The target is a translation elongation factor EFTu-like domain-containing protein, or possibly one domain of it: MESWEEEIGQVDHFYSHAHIAGIWLKNGKLKLGDRVHIKGHTTDFEETVTSMQVEHMDVREAKPGMHVGIPVHDKVREHDRVFIIHQ

The starting binder is a 120-residue nanobody (VHH): EVQLVESGGRLVRTGGSLRLSCAASGLTSDRDEMSWFRQAPGKEREVVADIVSYYGISWHADFVKGRFTISRDNAKNTVYLQMNSLKPEDTAVYYCARTDPGGLAEVTHWGQGTQVTVSS

Predicted structure:
């Protein structure tokens, strides 16, 4: 089955010591287990969403308009574009 | 304008405990990265711990892990560093710092520092 990508938001901060990407969800939902593709000038990798934090709490899903923190295995930069990968 | 004022630094014995406070004033966000740094005599300033309240995340450097704990009281806009099992090598000036989440991931504001001295 062919995959496709939907742009859902952008990185608003990288917390370098904790290795957490802060993401502003502009148009899409995000759930635990989703695959995301983060793309920017110096950034191009995929990440499985293994945990999410919103407003001081671990959450299983995040809605448009929210700021969500997720662990990432590589550096991201402010304004990097975030896509959800659909199967 | 953001201002950071540290307090609580003093002389303590090895094995003792101390709690540092950093009162922040001005326009701040709980998505801001707040940090403690320290600078020992003759050494470069080094990061001790970070906290981002909005995401409920904190990070501690390996040399303090298990001994120091960063926390934040959002209602008082105050960041704390609880320092336990203090050692002479923890002697340093401790600085509170803020990194603006919309910036270049660089410290944008520093406090004046508070001296911690650990005697044998």
């Amino acid at each position: 089955m062919e995959s496709w990508e939907e742009e859902i938001g952008q990185v608003d901060h990288f917390y370098s010591h904790a290795h957490i990407a802060g993401i502003w969800l502009k148009n899409g939902k995000l759930k635990l287990g989703d695959r995301v593709h983060i793309k920017g000038h110096t950034t191009d990798f995929e990440e499985t969403v293994t945990s999410m934090q919103v407003e001081h709490m671990d959450v299983r899903e995040a809605k448009p308009g929210m700021h969500v923190g997720i662990p990432v295995h590589d550096k991201v930069r402010e304004h990097d574009r975030v896509f959800i990968i659909h199967q | 304008e953001v201002q950071l004022v540290e307090s609580g630094g003093r002389l303590v014995r090895t094995g003792g405990s101390l709690r540092l406070s950093c009162a922040a004033s001005g326009l701040t966000s709980d998505r801001d990265e707040m940090s403690w740094f320290r600078q020992a005599p003759g050494k470069e300033r080094e990061v001790v711990a970070d906290i981002v309240s909005y995401y409920g995340i904190s990070w501690h450097a390996d040399f303090v892990k298990g001994r120091f704990t960063i926390s934040r009281d959002n209602a008082k806009n105050t960041v704390y560093l609880q320092m336990n099992s203090l050692k002479p090598e923890d002697t340093a000036v401790y600085y509170c710092a803020r990194t603006d989440p919309g910036g270049l991931a660089e410290v944008t504001h520093w406090g004046q520092g508070t001296q911690v001295t650990v005697s044998s």

The site spans target strands carrying Asp12, His13, Tyr15 and His67 to Gly69, along with loops carrying His17, Gln53 to His56 and Glu78. The nanobody starts out meeting it mainly through CDR2, with further contacts from CDR1, CDR3 and the framework. Numbering is sequential along each chain and follows no antibody scheme.

Nothing here is measured in the lab: structures and effects alike are computed. Each mutant is compared with the baseline, the best design up to that point, and all substitutions are in the binder.

## Tyrosine 54 to leucine

If tyrosine 54 to leucine is introduced, the predicted verdict for binding is severe impairment. In CDR2, Tyr54 lies against target Val54, Glu55 and His67, pairs its backbone with Glu55 and His56, and hydrogen-bonds to the His67 backbone. The mutant has no reliable pose. Leucine lacks both ring and hydroxyl, which suggests that hydrophobicity alone is not enough.

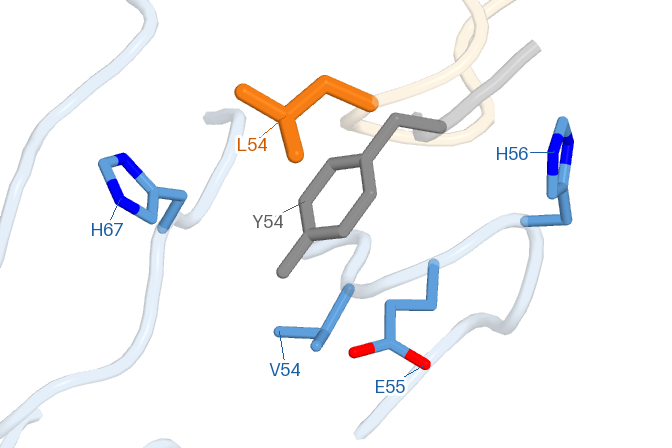
Tyrosine 54 to leucine, with the old side chain gray, the new one orange, and target Val54, Glu55, His56 and His67 blue. In every panel, a dashed line is a polar contact in that particular model; a bond that most other predictions lack is treated as absent in the text.

## Tyrosine 54 to glutamine

With tyrosine 54 to glutamine, the nanobody is predicted to bind less readily. It cannot be placed on the target with confidence. Glutamine can form hydrogen bonds, but probably cannot replace the broad face that tyrosine lays against target Val54, Glu55 and His67. Tyr54 stays.

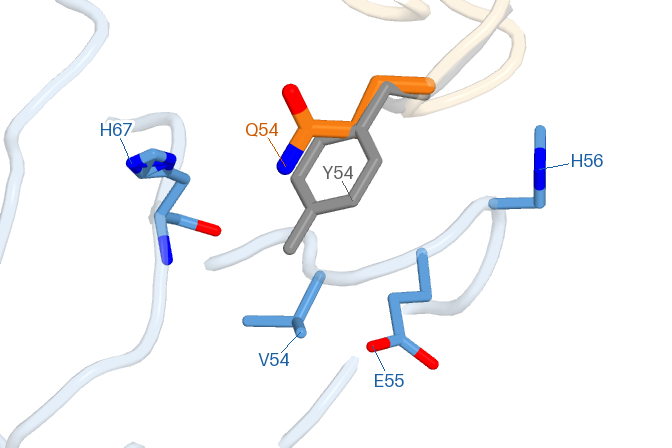
Tyrosine 54 to glutamine, laid onto the baseline pose beside target Val54, Glu55, His56 and His67.

## Tyrosine 55 to methionine

Predicted binding after tyrosine 55 to methionine is about the same. Tyr55 of CDR2 rests on target Tyr15, Gly22, Gln53, Val68 and Gly69, whereas methionine meets Asp12, Gly22 and His67 in a shifted pose. Binder Asp30, Arg31 and Asp50 lose hydrogen bonds, while Glu33 gains one to target His13 and binder Ile51 and Val52 find new packing. The gains may offset the losses, and the baseline is unchanged.

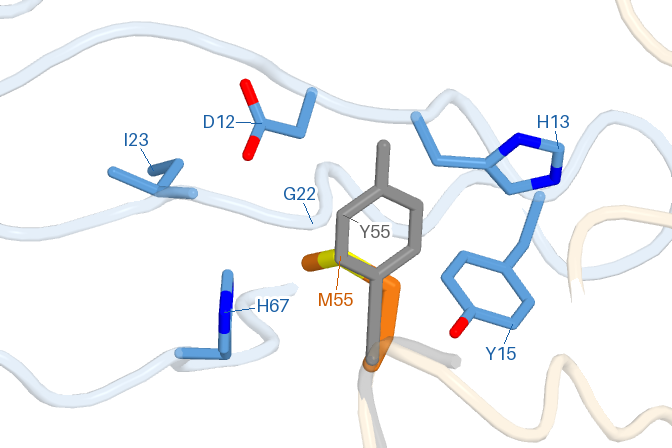
Tyrosine 55 to methionine, with the old binder laid onto the new pose near target Asp12, Tyr15, Gly22 and His67.

## Threonine 99 to aspartate

If threonine 99 to aspartate is introduced, binding is expected to improve. Both residues at this CDR3 position only graze target His13. Elsewhere, binder Tyr54 gains a hydrogen bond to the target Glu55 backbone, and binder Tyr55 leaves target Gly22. Binder Pro101 trades its hydrogen bond to target His13 for packing on Asp12. These small changes do not clearly explain the gain. Asp99 joins the baseline.

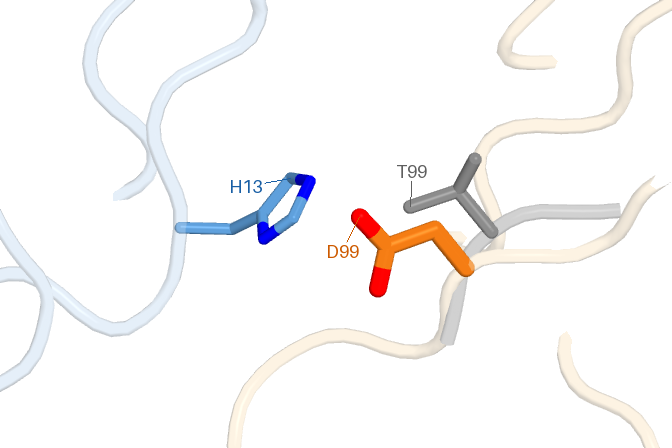
Threonine 99 to aspartate beside target His13.

## Aspartate 50 to histidine

Carrying aspartate 50 to histidine, the nanobody is predicted to bind far less readily. Asp50 in CDR2 hydrogen-bonds to target His17, and the mutant yields no dependable pose. A bulkier, mostly neutral ring may be unable to reproduce the carboxylate's bond in these surroundings. Asp50 is kept.

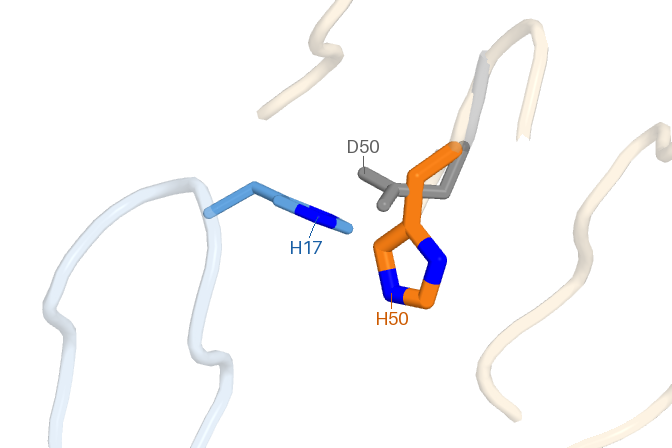
Aspartate 50 to histidine, laid onto the baseline pose beside target His17.

## Glutamate 106 to lysine

Modelled binding after glutamate 106 to lysine is essentially unchanged. Glu106 in CDR3 sits near the like charge of target Glu78. Lysine removes that pairing but makes no lasting contact, and binder Tyr54 loses its hydrogen bond to the target Glu55 backbone. Any repulsion here appears to cost little, and Glu106 remains.

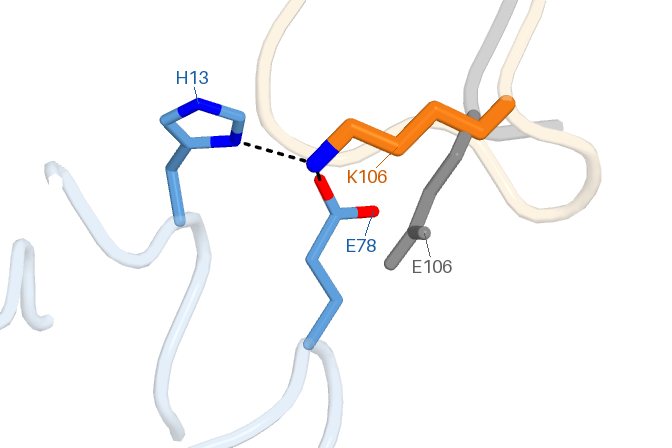
Glutamate 106 to lysine, with target His13 and Glu78.

## Tyrosine 54 to arginine

If tyrosine 54 to arginine is introduced, the prediction is a large loss of binding. No trustworthy pose replaces the tyrosine's fit against target Val54 to His56 and His67. Arginine has a flat tip but is long, flexible and charged. Together with leucine and glutamine, it points to a need for tyrosine's ring, its hydroxyl or both. The baseline stands.

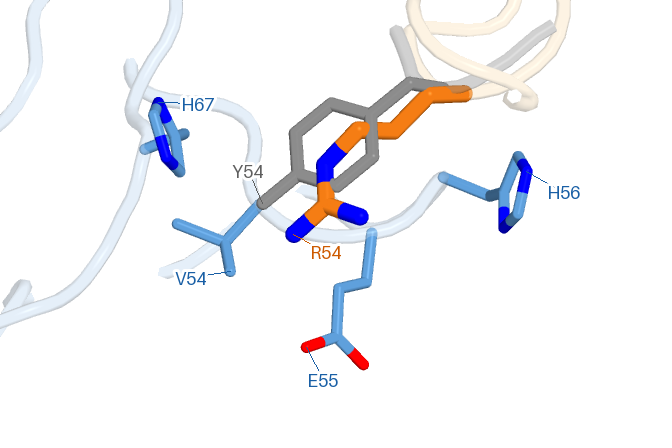
Tyrosine 54 to arginine, laid onto the baseline pose near target Val54, Glu55, His56 and His67.

## Tyrosine 55 to glycine

With tyrosine 55 to glycine, the nanobody is expected to bind much less readily. The side chain covering target Tyr15, Gln53, Val68 and Gly69 is gone, and the pose becomes uncertain. Unlike methionine, glycine presumably offers too little surface to support another arrangement. Tyr55 stays.

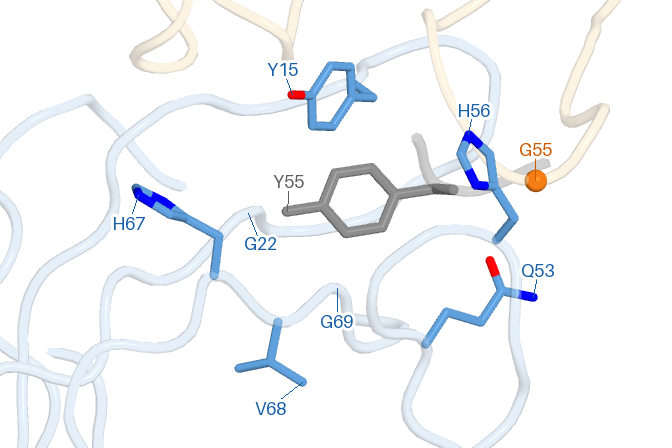
Tyrosine 55 to glycine, laid onto the baseline pose near target Tyr15, Gln53, Val68 and Gly69.

## Positions 53, 100 and 101

Predicted binding after serine 53 to proline, aspartate 100 to serine and proline 101 to alanine is stronger. In CDR2, Pro53 keeps the backbone hydrogen bond to target His56. In CDR3, Asp100 only brushes target Glu78, whereas Ser100 bonds through its backbone to target His13. Ala101 gives up the proline's packing on target Asp12 and His13.

Binder Asp99 also gains a hydrogen bond to target His13, and binder Tyr55 returns to target Gly22. Binder Tyr54 now meets the target Glu55 backbone with its own backbone in place of its side chain. CDR3 may settle better around His13, though no single substitution can take the credit. All three enter the baseline.

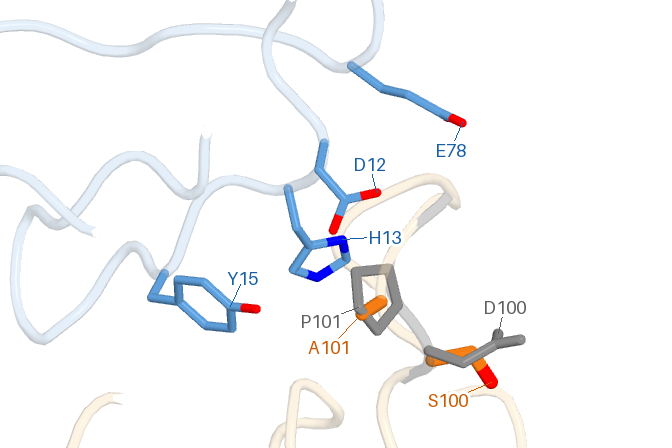
Proline 101 to alanine and aspartate 100 to serine, with target Asp12, His13, Tyr15 and Glu78.

## Tyrosine 55 to valine

If tyrosine 55 to valine is introduced, computed binding is greatly impaired. No convincing pose emerges. Valine is hydrophobic but short and branched, so it probably cannot span target Tyr15, Gly22, Gln53, Val68 and Gly69, or reach other partners as methionine does. Tyr55 is retained.

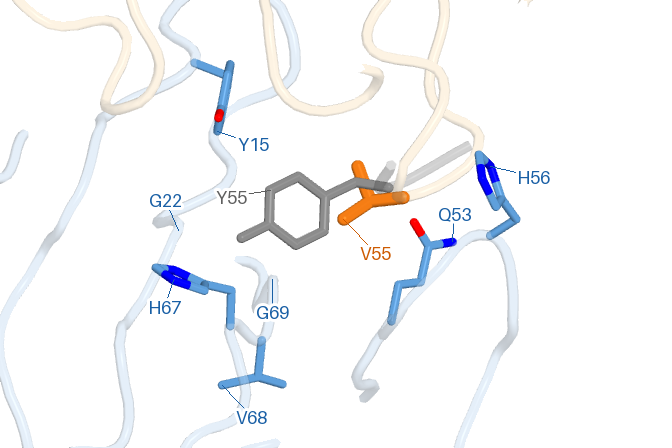
Tyrosine 55 to valine, laid onto the baseline pose near target Tyr15, Gly22, Gln53, Val68 and Gly69.

## Positions 100, 101 and 102

Given serine 100 to threonine, alanine 101 to tyrosine and glycine 102 to tyrosine, the nanobody is predicted to bind far less readily. Tyr101 packs against and hydrogen-bonds to target Asp12, but positions 100 and 102 lose their backbone bonds to target His13 and Asp12, respectively. The salt bridge from binder Arg31 to Asp12 also goes. Larger side chains may keep the CDR3 backbone from lying close, although their separate effects are unknown. None is kept.

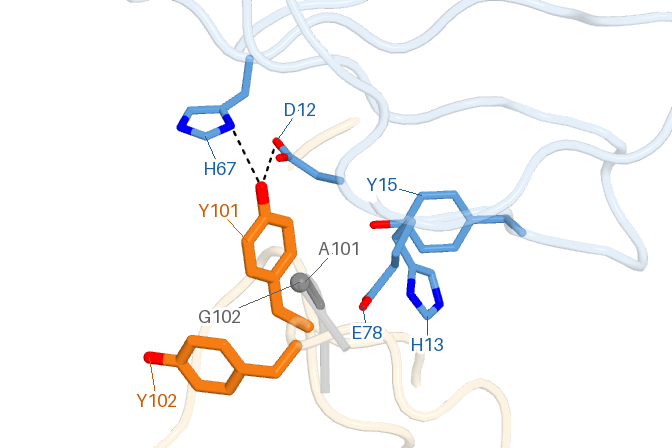
Alanine 101 to tyrosine and glycine 102 to tyrosine, with target Asp12, His13 and Glu78.

## Leucine 104 to lysine

Binding after leucine 104 to lysine is predicted to be stronger. Leu104 in CDR3 makes a backbone hydrogen bond to target Glu78, while lysine only skims target His13 and Glu78, so the contacts do not account for the gain. A positive charge may suit the acidic neighbor, but no salt bridge appears. Lys104 is carried forward.

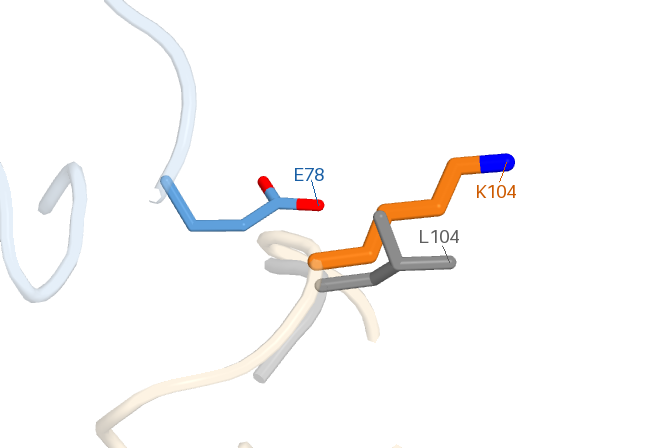
Leucine 104 to lysine beside target Glu78.

## Proline 53 to alanine

If proline 53 to alanine is introduced, the predicted verdict is no real change. Alanine keeps the backbone hydrogen bond to target His56, as serine and proline do, which suggests that the proline ring is dispensable. The baseline keeps Pro53.

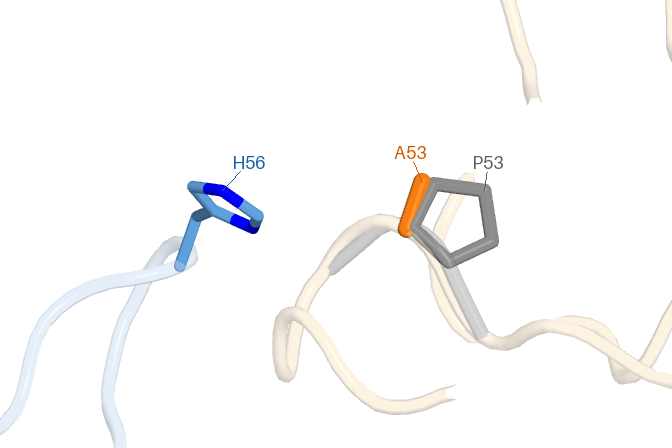
Proline 53 to alanine beside target His56.

## Positions 50, 53 and 103

With aspartate 50 to serine, proline 53 to leucine and glycine 103 to asparagine, the nanobody is expected to bind much less readily. Ser50 loses the hydrogen bond to target His17, while Leu53 keeps the one to target His56. Asn103 exchanges glycine's backbone bond to target His13 for contacts with Arg77 and Glu78.

The pose shifts, bringing binder Glu33 onto target Ser16 and His17 but costing binder Tyr54 and Asp99 hydrogen bonds. The new contacts apparently fail to compensate, though no one substitution can be blamed. The baseline stands.

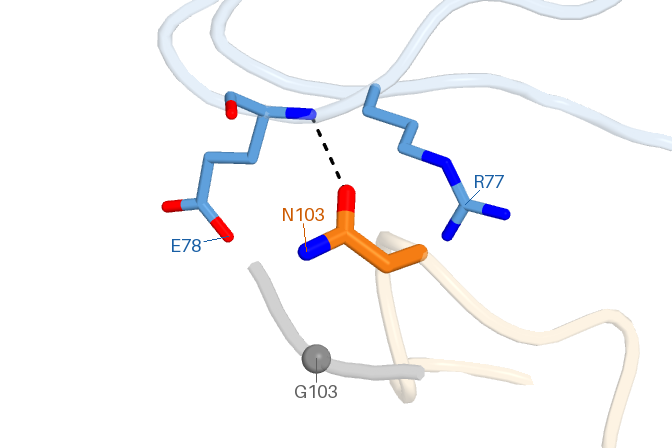
Glycine 103 to asparagine, with the old binder laid onto the new pose near target Arg77 and Glu78.

## Positions 52, 100 and 104

Modelled binding after valine 52 to phenylalanine, serine 100 to tyrosine and lysine 104 to histidine is far weaker. In the baseline, Val52 of CDR2 sits against target Tyr15, Ser100 bonds to target His13, and Lys104 makes little contact. The mutant cannot be placed reliably. Crowding by the rings at 52 or 100 is plausible, but the cause is unresolved, and all three are dropped.

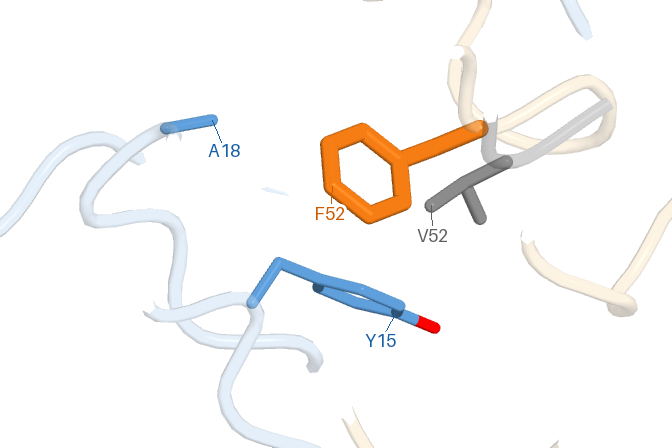
Valine 52 to phenylalanine, with target Tyr15 and Ala18.

## Positions 50, 56 and 59

If aspartate 50 to tyrosine, glycine 56 to arginine and tryptophan 59 to histidine are introduced, predicted binding stays about level. All three lie in CDR2. Tyr50 packs against target His17 and bonds to its backbone, while binder positions 47 and 59 lose their hold on that residue. Where glycine hardly reaches the target, Arg56 lies along target His56 and Met57 and forms a salt bridge with Asp58. Gains and losses seem to balance, so Asp50 is replaceable in this combination. The baseline is unchanged.

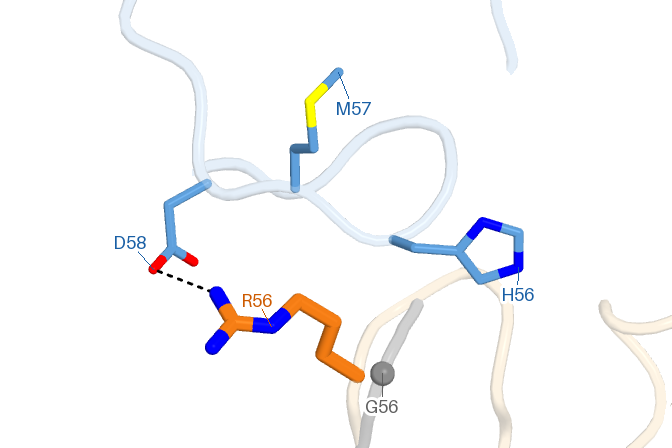
Glycine 56 to arginine, with target His56, Met57 and Asp58.

## The best design

The top-ranked design carries serine 53 to proline, threonine 99 to aspartate, aspartate 100 to serine, proline 101 to alanine and leucine 104 to lysine. It is predicted to bind far better than the start, with a confidently modelled interface.

Its sequence is: EVQLVESGGRLVRTGGSLRLSCAASGLTSDRDEMSWFRQAPGKEREVVADIVPYYGISWHADFVKGRFTISRDNAKNTVYLQMNSLKPEDTAVYYCARDSAGGKAEVTHWGQGTQVTVSS

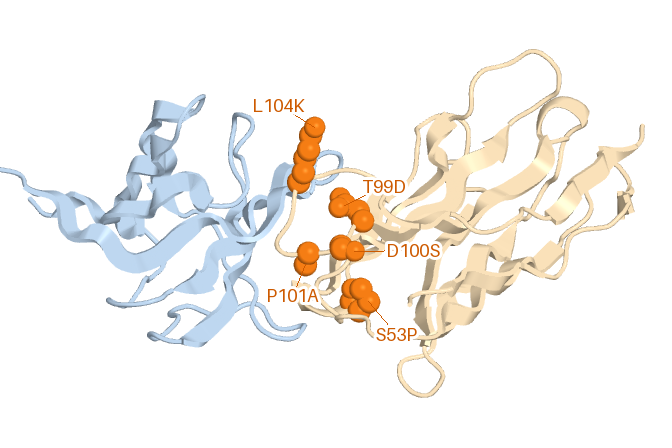
The final complex, with the target pale blue, the binder pale orange and side chains that differ from the start as orange spheres.

## What the target wants

The predictions favor tyrosines at binder positions 54 and 55. Tyr54 combines packing and hydrogen bonding at target Val54 to His56 and His67, while Tyr55 covers the patch around target Tyr15 and Gly69. Leucine, glutamine and arginine at 54 are disfavored, as are glycine and valine at 55, where methionine is tolerated with a change of pose. Nearby, binder Val52 rests on target Tyr15, and position 53 works through its backbone, accepting proline or alanine. Target His17 appears to want a hydrogen-bonding partner at binder position 50: aspartate serves, as does tyrosine in one combination, but histidine does not.

In CDR3, the predictions favor Asp99, Lys104 and a run of small residues from Ser100 to Gly103, whose backbone bonds to target Asp12 and His13. Every mutant that enlarges this run has much weaker predicted binding, although each carries several substitutions. Bulk there is best avoided, even when it brings new contacts.